Side-chain substitutions in a minibinder for a Fictibacillus endospore appendage protein

The target is an endospore appendages core domain-containing protein from Fictibacillus, and its sequence here may represent a single domain.

Target sequence: MKQRARPNLCPASSPPESCSCIYPRNKEPFFPVPPSQPEVITDEISGTIQQPSDGRPVQYWRWLDRENLPAASLTITSQCLSVMDVYVDTTGNGQSDMLVFTISQYGQSRSATLPCIAALEIVCSGHTELCSGRYGLSIHYIKR

The site consists mainly of target strand residues 39–46 and 58–63, with adjoining loops and part of the segment from 135 to 143. The binder is a 69-residue miniprotein whose third strand pairs with the target's backbone at Tyr60, Arg62 and Leu64.

Starting binder: VIVFIKKFLPGGNFMVIVRFEDGDKILYEQVIFLPGPPSTEEEAIEAAEEIIRRLLRRRRRRRRRRRRR

This is the structural model for those sequences.
């Protein structure tokens, strides 16, 4: 049942068409490692989270190419006691309304894999006045 | 890859938005925090360029799978 663990190959089972994954399935592996034939670029993006614990979202990253949303792996690490709700925009419509996960424990890290991402926002609430932590985002996209 | 800086002051910390380009195409933007208030626009640009240089060097590293077995 769990045949497609990787969402980089979207076309066969993709539900809504918010993802333009043209990365072909492995065509001819001499060795089991797939070669990089189309220009698939991987960028590792990391940064600091700093925002008030006031329930207002702060956007830390946004994709600006209107098409071909990248796939991504997202990791958030909390460095505060406040609750972090991690939202993403998976459609490119400018609304980061998909809650990916919540982090409520100091020092906790959580990760998710997303077939398409257009923005990362964090909402913080709770005990401390400031919410702090780090995020890591590994995106994969096609270079034109 | 070229970056442009936009000054932004959220709650007393200096927040800048950095846009990353590939050729003449703007791909994405990221929020970066400056360590303190710059005195001039040139100082803010220099501080942001230092941070960007470190980020770009890390992003240009291609992560090759070392464990393929």
């Amino acid at each position: 049942m769990k045949q497609r663990a990787r969402p980089n190959l979207c076309p066969a089972s993709s539900p809504p068409e918010s993802c333009s994954c043209i990365y072909p399935r492995n065509k001819e592996p001499f060795f089991p490692v797939p070669p990089s034939q189309p220009e698939v670029i991987t960028d590792e993006i990391s940064g600091t989270i700093q925002q008030p614990s006031d329930g207002r979202p702060v956007q830390y990253w946004r994709w600006l190419d209107r098409e071909n949303l990248p796939a991504a792996s997202l990791t958030i690490t909390s460095q505060c006691l406040s609750v972090m709700d991690v939202y993403v925009d998976t459609t490119g419509n400018g609304q980061s309304d998909m809650l990916v996960f919540t982090i409520s424990q100091y020092g906790q890290s959580r990760s998710a894999t997303l077939p398409c991402i257009a923005a990362l926002e964090i909402v913080c609430s709770g005990h401390t006045e400031l919410c702090s932590g780090r995020y890591g985002l590994s995106i994969h996209y096609i270079k034109r | 890859v070229i970056v442009f800086i936009k000054k932004f002051l959220p709650g007393g910390n200096f927040m800048v938005i950095v846009r990353f380009e590939d050729g003449d195409k703007i791909l994405y933007e990221q929020v970066i925090f400056l360590p303190g208030p710059p005195s001039t626009e040139e100082e803010a640009i220099e501080a942001a360029e230092e941070i960007i240089r470190r980020l770009l060097r890390r992003r240009r590293r291609r992560r090759r799978r070392r464990r393929r077995r």

All structures and outcomes here are computed predictions, not laboratory measurements. Each variant is made from and compared with the working design, the best so far, and all substitutions are in the binder.

1. Arg58Leu replaces a helix residue that hydrogen-bonds to target Ser46. Predicted binding is essentially unchanged, and the starting binder remains the working design. Leucine cannot form that bond and finds no steady partner, which suggests that the bond contributes little.

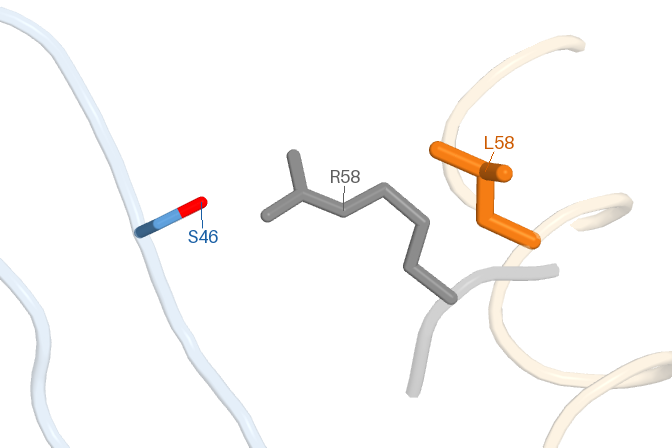
Arg58Leu near target Ser46, with the old side chain in gray, the new one in orange and target residues in blue. Dashes in these pictures mark polar contacts in a single prediction; the discussion ignores those that don't recur across predictions.

2. Leu27Tyr and Val31Thr both alter the third strand, where Leu27 packs against target Trp63 and Tyr141, and Val31 against target Tyr60. The variant is expected to be a weaker binder and is set aside. Both positions keep their packing partners and backbone bonds, and Thr31 adds a hydrogen bond to the backbone of target Gln59, but the pose shifts. The contacts do not explain the loss, and neither substitution can be singled out.

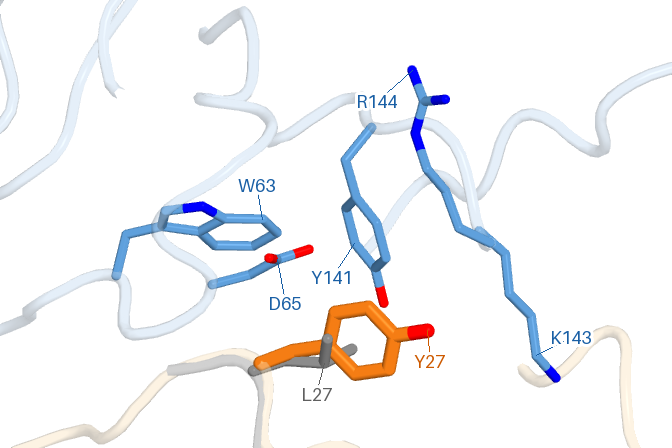
Leu27Tyr with target Trp63, Asp65, Tyr141, Lys143 and Arg144.

3. Phe33Ser is paired with Arg62Leu. Phe33 lies against target Thr48, Gln50 and Tyr60, while binder Arg62, in the fourth strand, has no steady contact. The pair is expected to bind about as well as the working design, which stands. Ser33 only grazes the ring's former partners; Leu62 brushes target Glu44, against which binder Arg58 now packs. The ring seems dispensable in this pose, unless the other changes compensate.

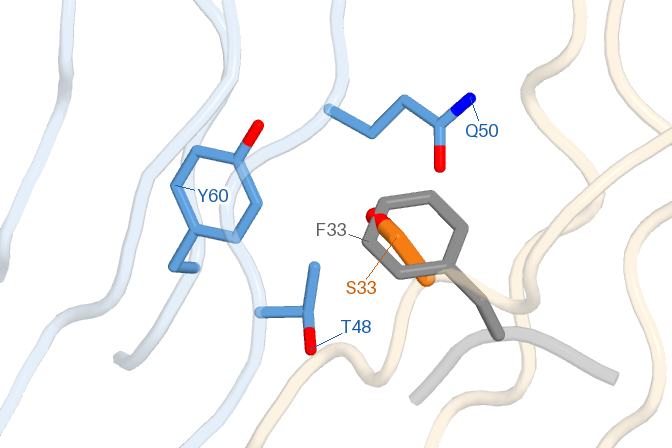
Phe33Ser with target Thr48, Gln50 and Tyr60.

4. Leu27Phe changes only the leucine that rests on target Trp63 and Tyr141. A much weaker binder is expected, and leucine is retained. No reliable placement on the target emerges. A rigid ring may fit these aromatic neighbors less well than a branched aliphatic chain, although size alone does not explain why the tyrosine-containing variant 2 suffers less.

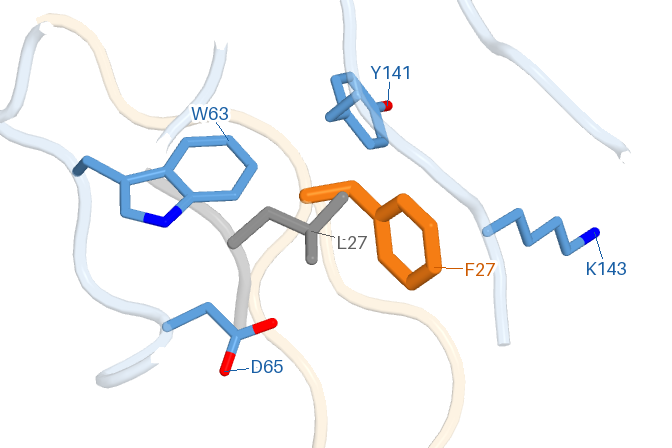
Leu27Phe, overlaid on the earlier design's pose, with target Trp63, Asp65, Tyr141 and Lys143.

5. Gln30Ile and Arg65Tyr are introduced together. Gln30 packs against target Ile45 and hydrogen-bonds to target Tyr135 and the backbone of target Ser46; Arg65, in a loop, has no steady partner. This variant is expected to be a stronger binder and becomes the working design. Ile30 keeps only the Ile45 contact, and Tyr65 makes no consistent one.

The pose shifts: binder Phe33 trades target Thr48 for Val58, binder Leu55 and Arg58 pack against target Asp43 and Glu44 respectively, and binder Arg19 leaves target Leu64. Isoleucine favors strands and offers Ile45 a nonpolar partner, which may outweigh the lost hydrogen bonds, but the two substitutions are not tested separately.

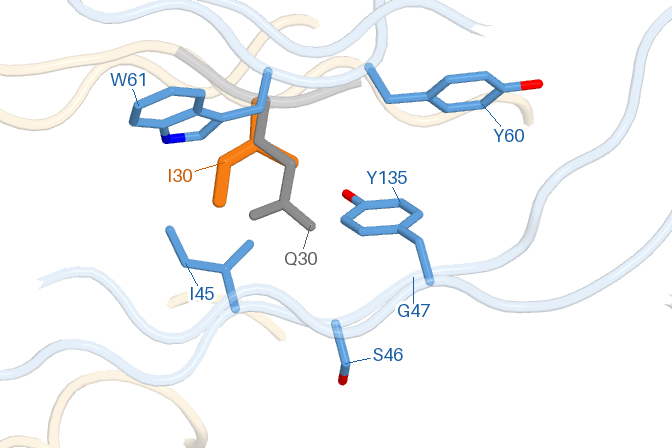
Gln30Ile with target Ile45, Ser46, Tyr60, Trp61 and Tyr135.

6. Tyr28Lys replaces a third-strand residue that hydrogen-bonds to target Asp43 and packs against target Ile45, Trp61, Trp63 and Ile139. Expected binding is far weaker, so the substitution is dropped. The binder has no dependable pose. Although lysine could in principle pair with Asp43, placing a charge among so many nonpolar groups probably costs more than it returns.

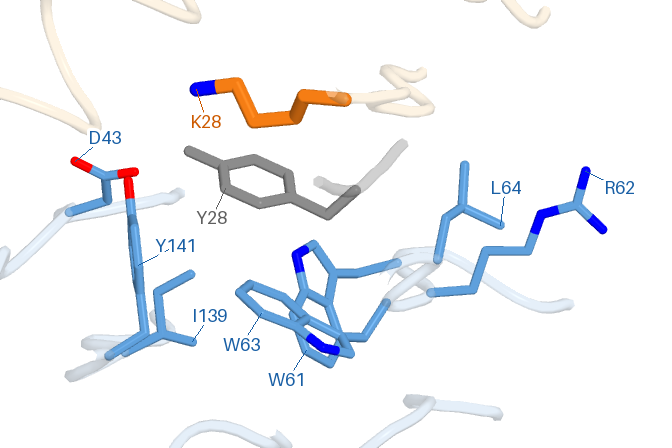
Tyr28Lys, overlaid on the earlier design's pose, with target Asp43, Ile45, Trp61, Trp63 and Ile139.

7. Leu27Ala shortens the side chain lying on target Trp63 and Tyr141, while Arg63Glu reverses the charge of a fourth-strand residue that grazes target Gln37 and Pro38. The result is expected to be a much weaker binder and is not kept. Ala27 only skims target Asp65 and Arg144, and Glu63 sits near the like charge of target Glu39. In the shifted pose, binder Lys25 loses its salt bridge to target Asp65, and binder Arg60 its backbone bond to target Thr42, though binder Arg62 gains a salt bridge to target Glu44. Lost packing and charge repulsion may both contribute.

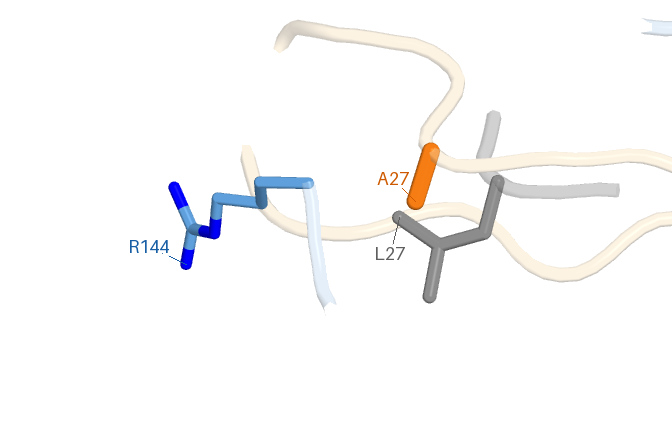
Leu27Ala with target Arg144, the old binder overlaid on the new pose.

8. Tyr28Lys is combined with Arg62Trp. Tyr28 contacts target Asp43 and the nearby tryptophans and isoleucines, and binder Arg62 now has a backbone hydrogen bond to target Val40. The combination is expected to bind far more weakly and is discarded. Its position on the target is uncertain. Because Lys28 alone has this effect, the variant says little about Trp62.

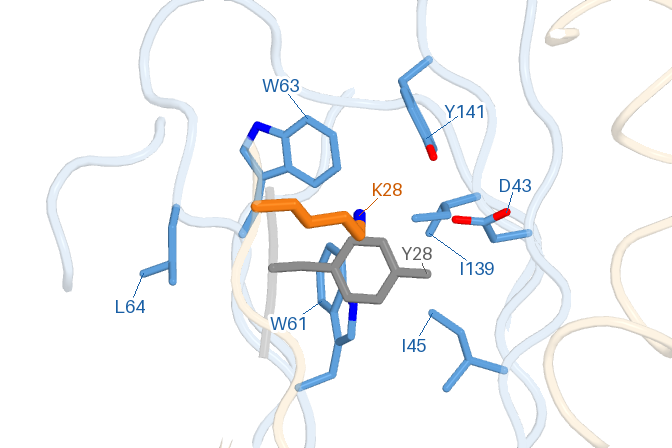
Tyr28Lys, overlaid on the earlier design's pose, with target Asp43, Ile45, Trp61, Trp63 and Ile139.

9. Asn13Phe changes a second-strand residue that hydrogen-bonds to target Gln50 in the starting binder but has no steady contact in the working design. Expected binding stays about level, and asparagine remains. Phe13 packs against Gln50, but a ring resting on a polar side chain at the interface margin probably adds little.

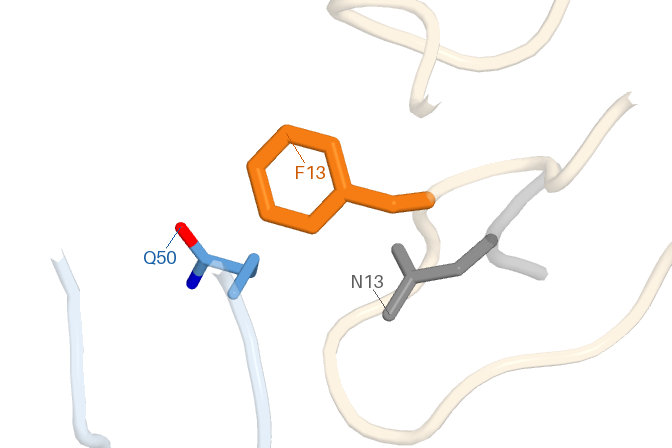
Asn13Phe with target Gln50, the old binder overlaid on the new pose.

10. Tyr28Gln exchanges the ring that contacts target Asp43, Ile45, Trp61, Trp63 and Ile139 for an amide. A stronger binder is expected, and this becomes the working design, carrying Gln28, Ile30 and Tyr65. Gln28 hydrogen-bonds to both Asp43 and Trp61 and packs against Trp63, giving up the isoleucine contacts. Elsewhere, binder Arg19 is no longer close to the like-charged target Arg62, and binder Leu27 loses its backbone bond to target Asp65. Glutamine probably suits this site because, unlike lysine, it satisfies polar groups without bringing a charge.

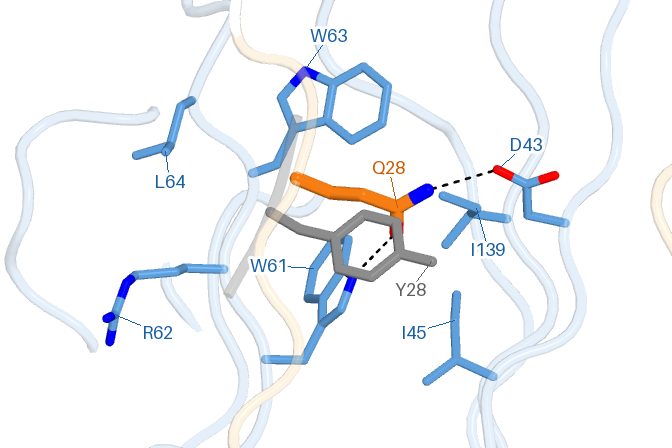
Tyr28Gln with target Asp43, Ile45, Trp61, Trp63 and Ile139.

11. Phe33Gly and Arg64Ala trim two side chains: Phe33 packs against target Val58 and Tyr60, and the loop residue Arg64 against target Pro38 and Ile142. The variant is expected to be a far weaker binder and is not adopted. The pose shifts, Gly33 has no steady contact, and Ala64 keeps Pro38, adding a backbone bond to it, but loses Ile142. Reduced packing or glycine's flexibility could be responsible. Serine at 33 is tolerated in variant 3, though in an earlier pose and with a different accompanying substitution.

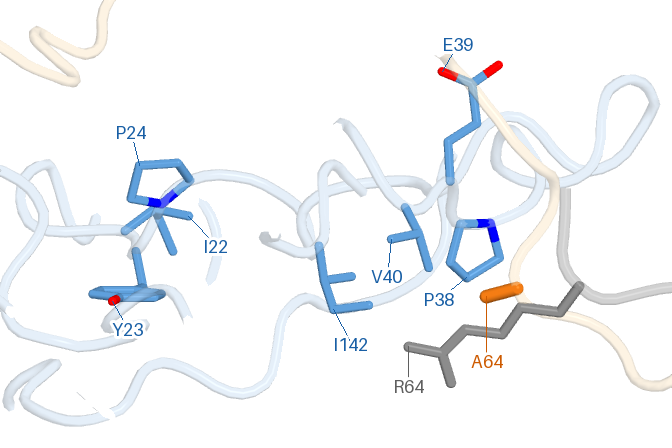
Arg64Ala with target Pro38, Glu39, Val40 and Ile142.

12. Gln28Lys accompanies Phe33Tyr. Gln28 hydrogen-bonds to target Asp43 and Trp61, and Phe33 rests on target Val58 and Tyr60. Predicted binding weakens sharply, leaving the working design in place. No trustworthy pose is obtained. As in variants 6 and 8, Lys28 is the likely cause, so the effect of the added hydroxyl at 33 is unknown.

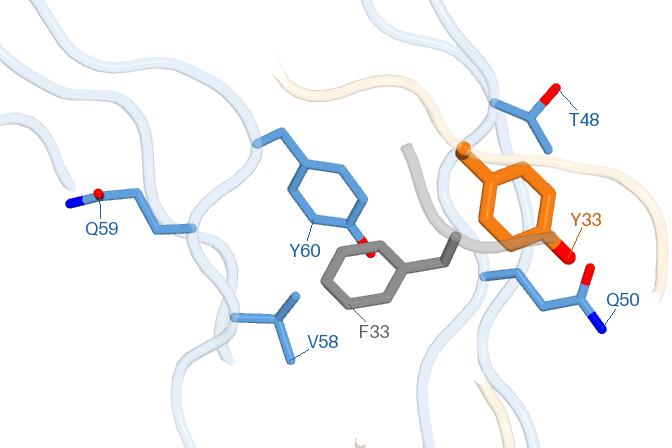
Phe33Tyr, overlaid on the earlier design's pose, with target Thr48, Gln50, Val58 and Tyr60.

13. Phe33Leu puts an aliphatic chain in place of the ring on target Val58 and Tyr60. It is expected to give a weaker binder, and phenylalanine stays. The pose shifts, with Leu33 lying against target Thr48, Ile49 and Gln50 instead. Binder Pro10 and Asn13 gain contacts with target Pro52 and Gln50 respectively, while binder Arg19 again approaches the like charge of target Arg62. The ring apparently helps hold the pose adopted since variant 5, a role it need not have in variant 3.

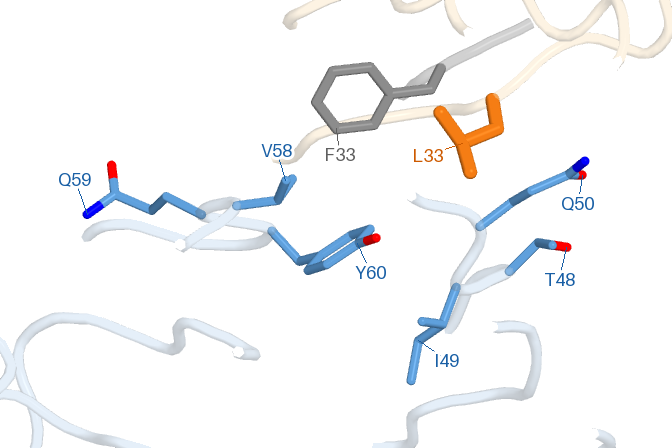
Phe33Leu with target Thr48, Ile49, Gln50, Val58 and Tyr60.

14. Arg62Tyr alters the fourth-strand residue whose backbone bonds to target Val40. The variant is expected to be a much weaker binder and is not carried forward. Tyr62 keeps the backbone bond and adds packing against target Phe30, but the pose shifts. The contacts offer no clear explanation. The ring may disturb the newer pose, since leucine here is tolerated in variant 3, before this bond forms.

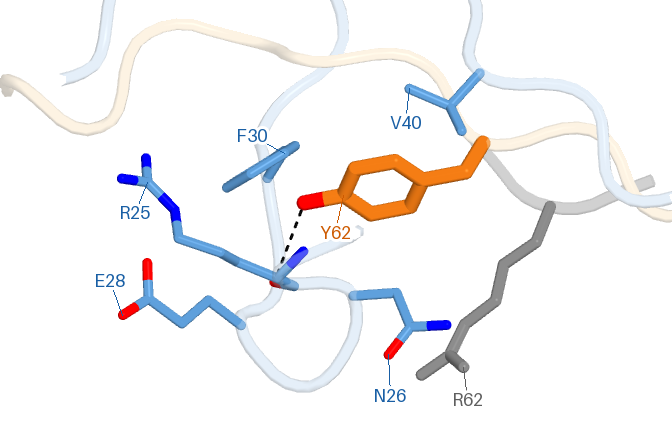
Arg62Tyr with target Arg25, Asn26, Glu28, Phe30 and Val40.

15. Asn13Phe is paired with Val31Phe. Asn13 has no steady partner, and Val31 both packs against and backbone-bonds to target Tyr60. No appreciable change in binding is expected, and the working design stands. Phe13 meets target Gln50, and Phe31 keeps the backbone bond while spreading across target Gln59, Tyr60, Trp61 and Arg62. Binder Asp22 loses its packing against target Lys143. Position 31 appears to have room for a ring, without evident benefit.

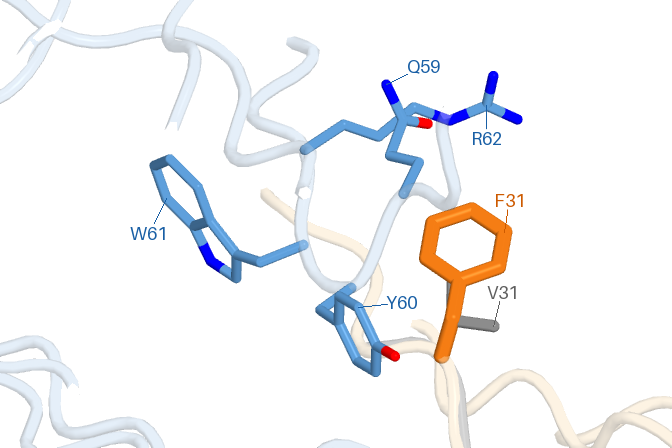
Val31Phe with target Gln59, Tyr60, Trp61 and Arg62.

16. Lys25Tyr replaces the third-strand lysine that packs against target Asp65 and forms a salt bridge with it. A far weaker binder is expected, so lysine is kept. Tyr25 finds no steady partner, the pose shifts, and binder Leu27 loses contact with target Tyr141. The charge pair probably holds this end of the strand in place.

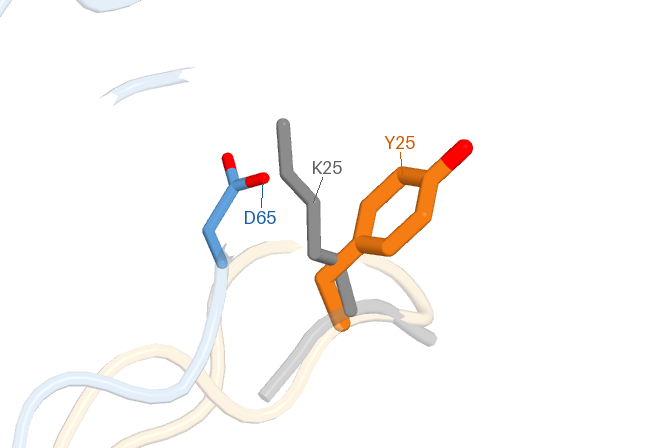
Lys25Tyr with target Asp65.

17. Glu29Leu changes a third-strand residue that forms a salt bridge and backbone bond with target Arg62 and packs against target Leu64. This variant is expected to bind much more weakly and is set aside. No reliable pose is found. Leucine could still offer backbone pairing and nonpolar packing, so loss of the salt bridge is the likeliest cause.

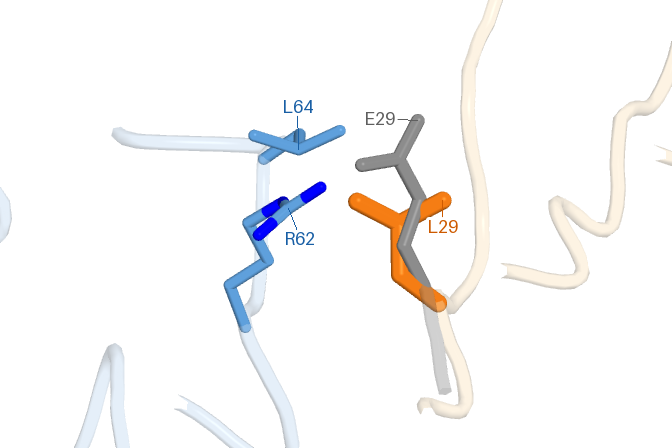
Glu29Leu, overlaid on the earlier design's pose, with target Arg62 and Leu64.

The best design overall is variant 10, which carries Tyr28Gln, Gln30Ile and Arg65Tyr. It is expected to be a much stronger binder than the starting design, and its interface is predicted with confidence.

Final binder: VIVFIKKFLPGGNFMVIVRFEDGDKILQEIVIFLPGPPSTEEEAIEAAEEIIRRLLRRRRRRRRYRRRR

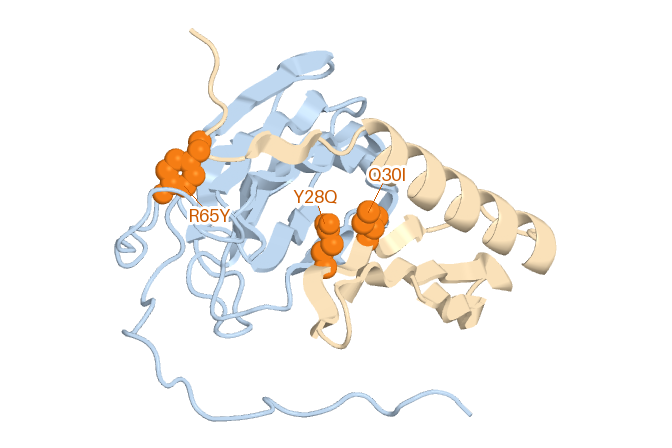
The final complex, with the target in pale blue, the binder in pale orange and side chains that differ from the start as orange spheres.

For this target, the predictions favor a binder that pairs with two strands: binder residues 27, 29 and 31 with target Leu64, Arg62 and Tyr60, and binder residues 60 and 62 with target Thr42 and Val40. Along the binder's third strand, they favor a positive charge at 25 for target Asp65, a negative charge at 29 for target Arg62, and leucine at 27 against target Trp63 and Tyr141. Position 28 does best with a neutral amide that hydrogen-bonds to target Asp43 and Trp61. In the final pose, phenylalanine at 33 is preferred against target Val58 and Tyr60. Isoleucine at 30, against target Ile45, is supported only together with Tyr65, which packs on target Gln37 in the final complex.

The predictions argue against lysine at 28, phenylalanine at 27, tyrosine at 62 and removing the charged side chain at 25 or 29. Extra aromatic contact at 13 and 31 brings no predicted gain: a well-matched charge or hydrogen bond appears to matter more here than a larger contact surface.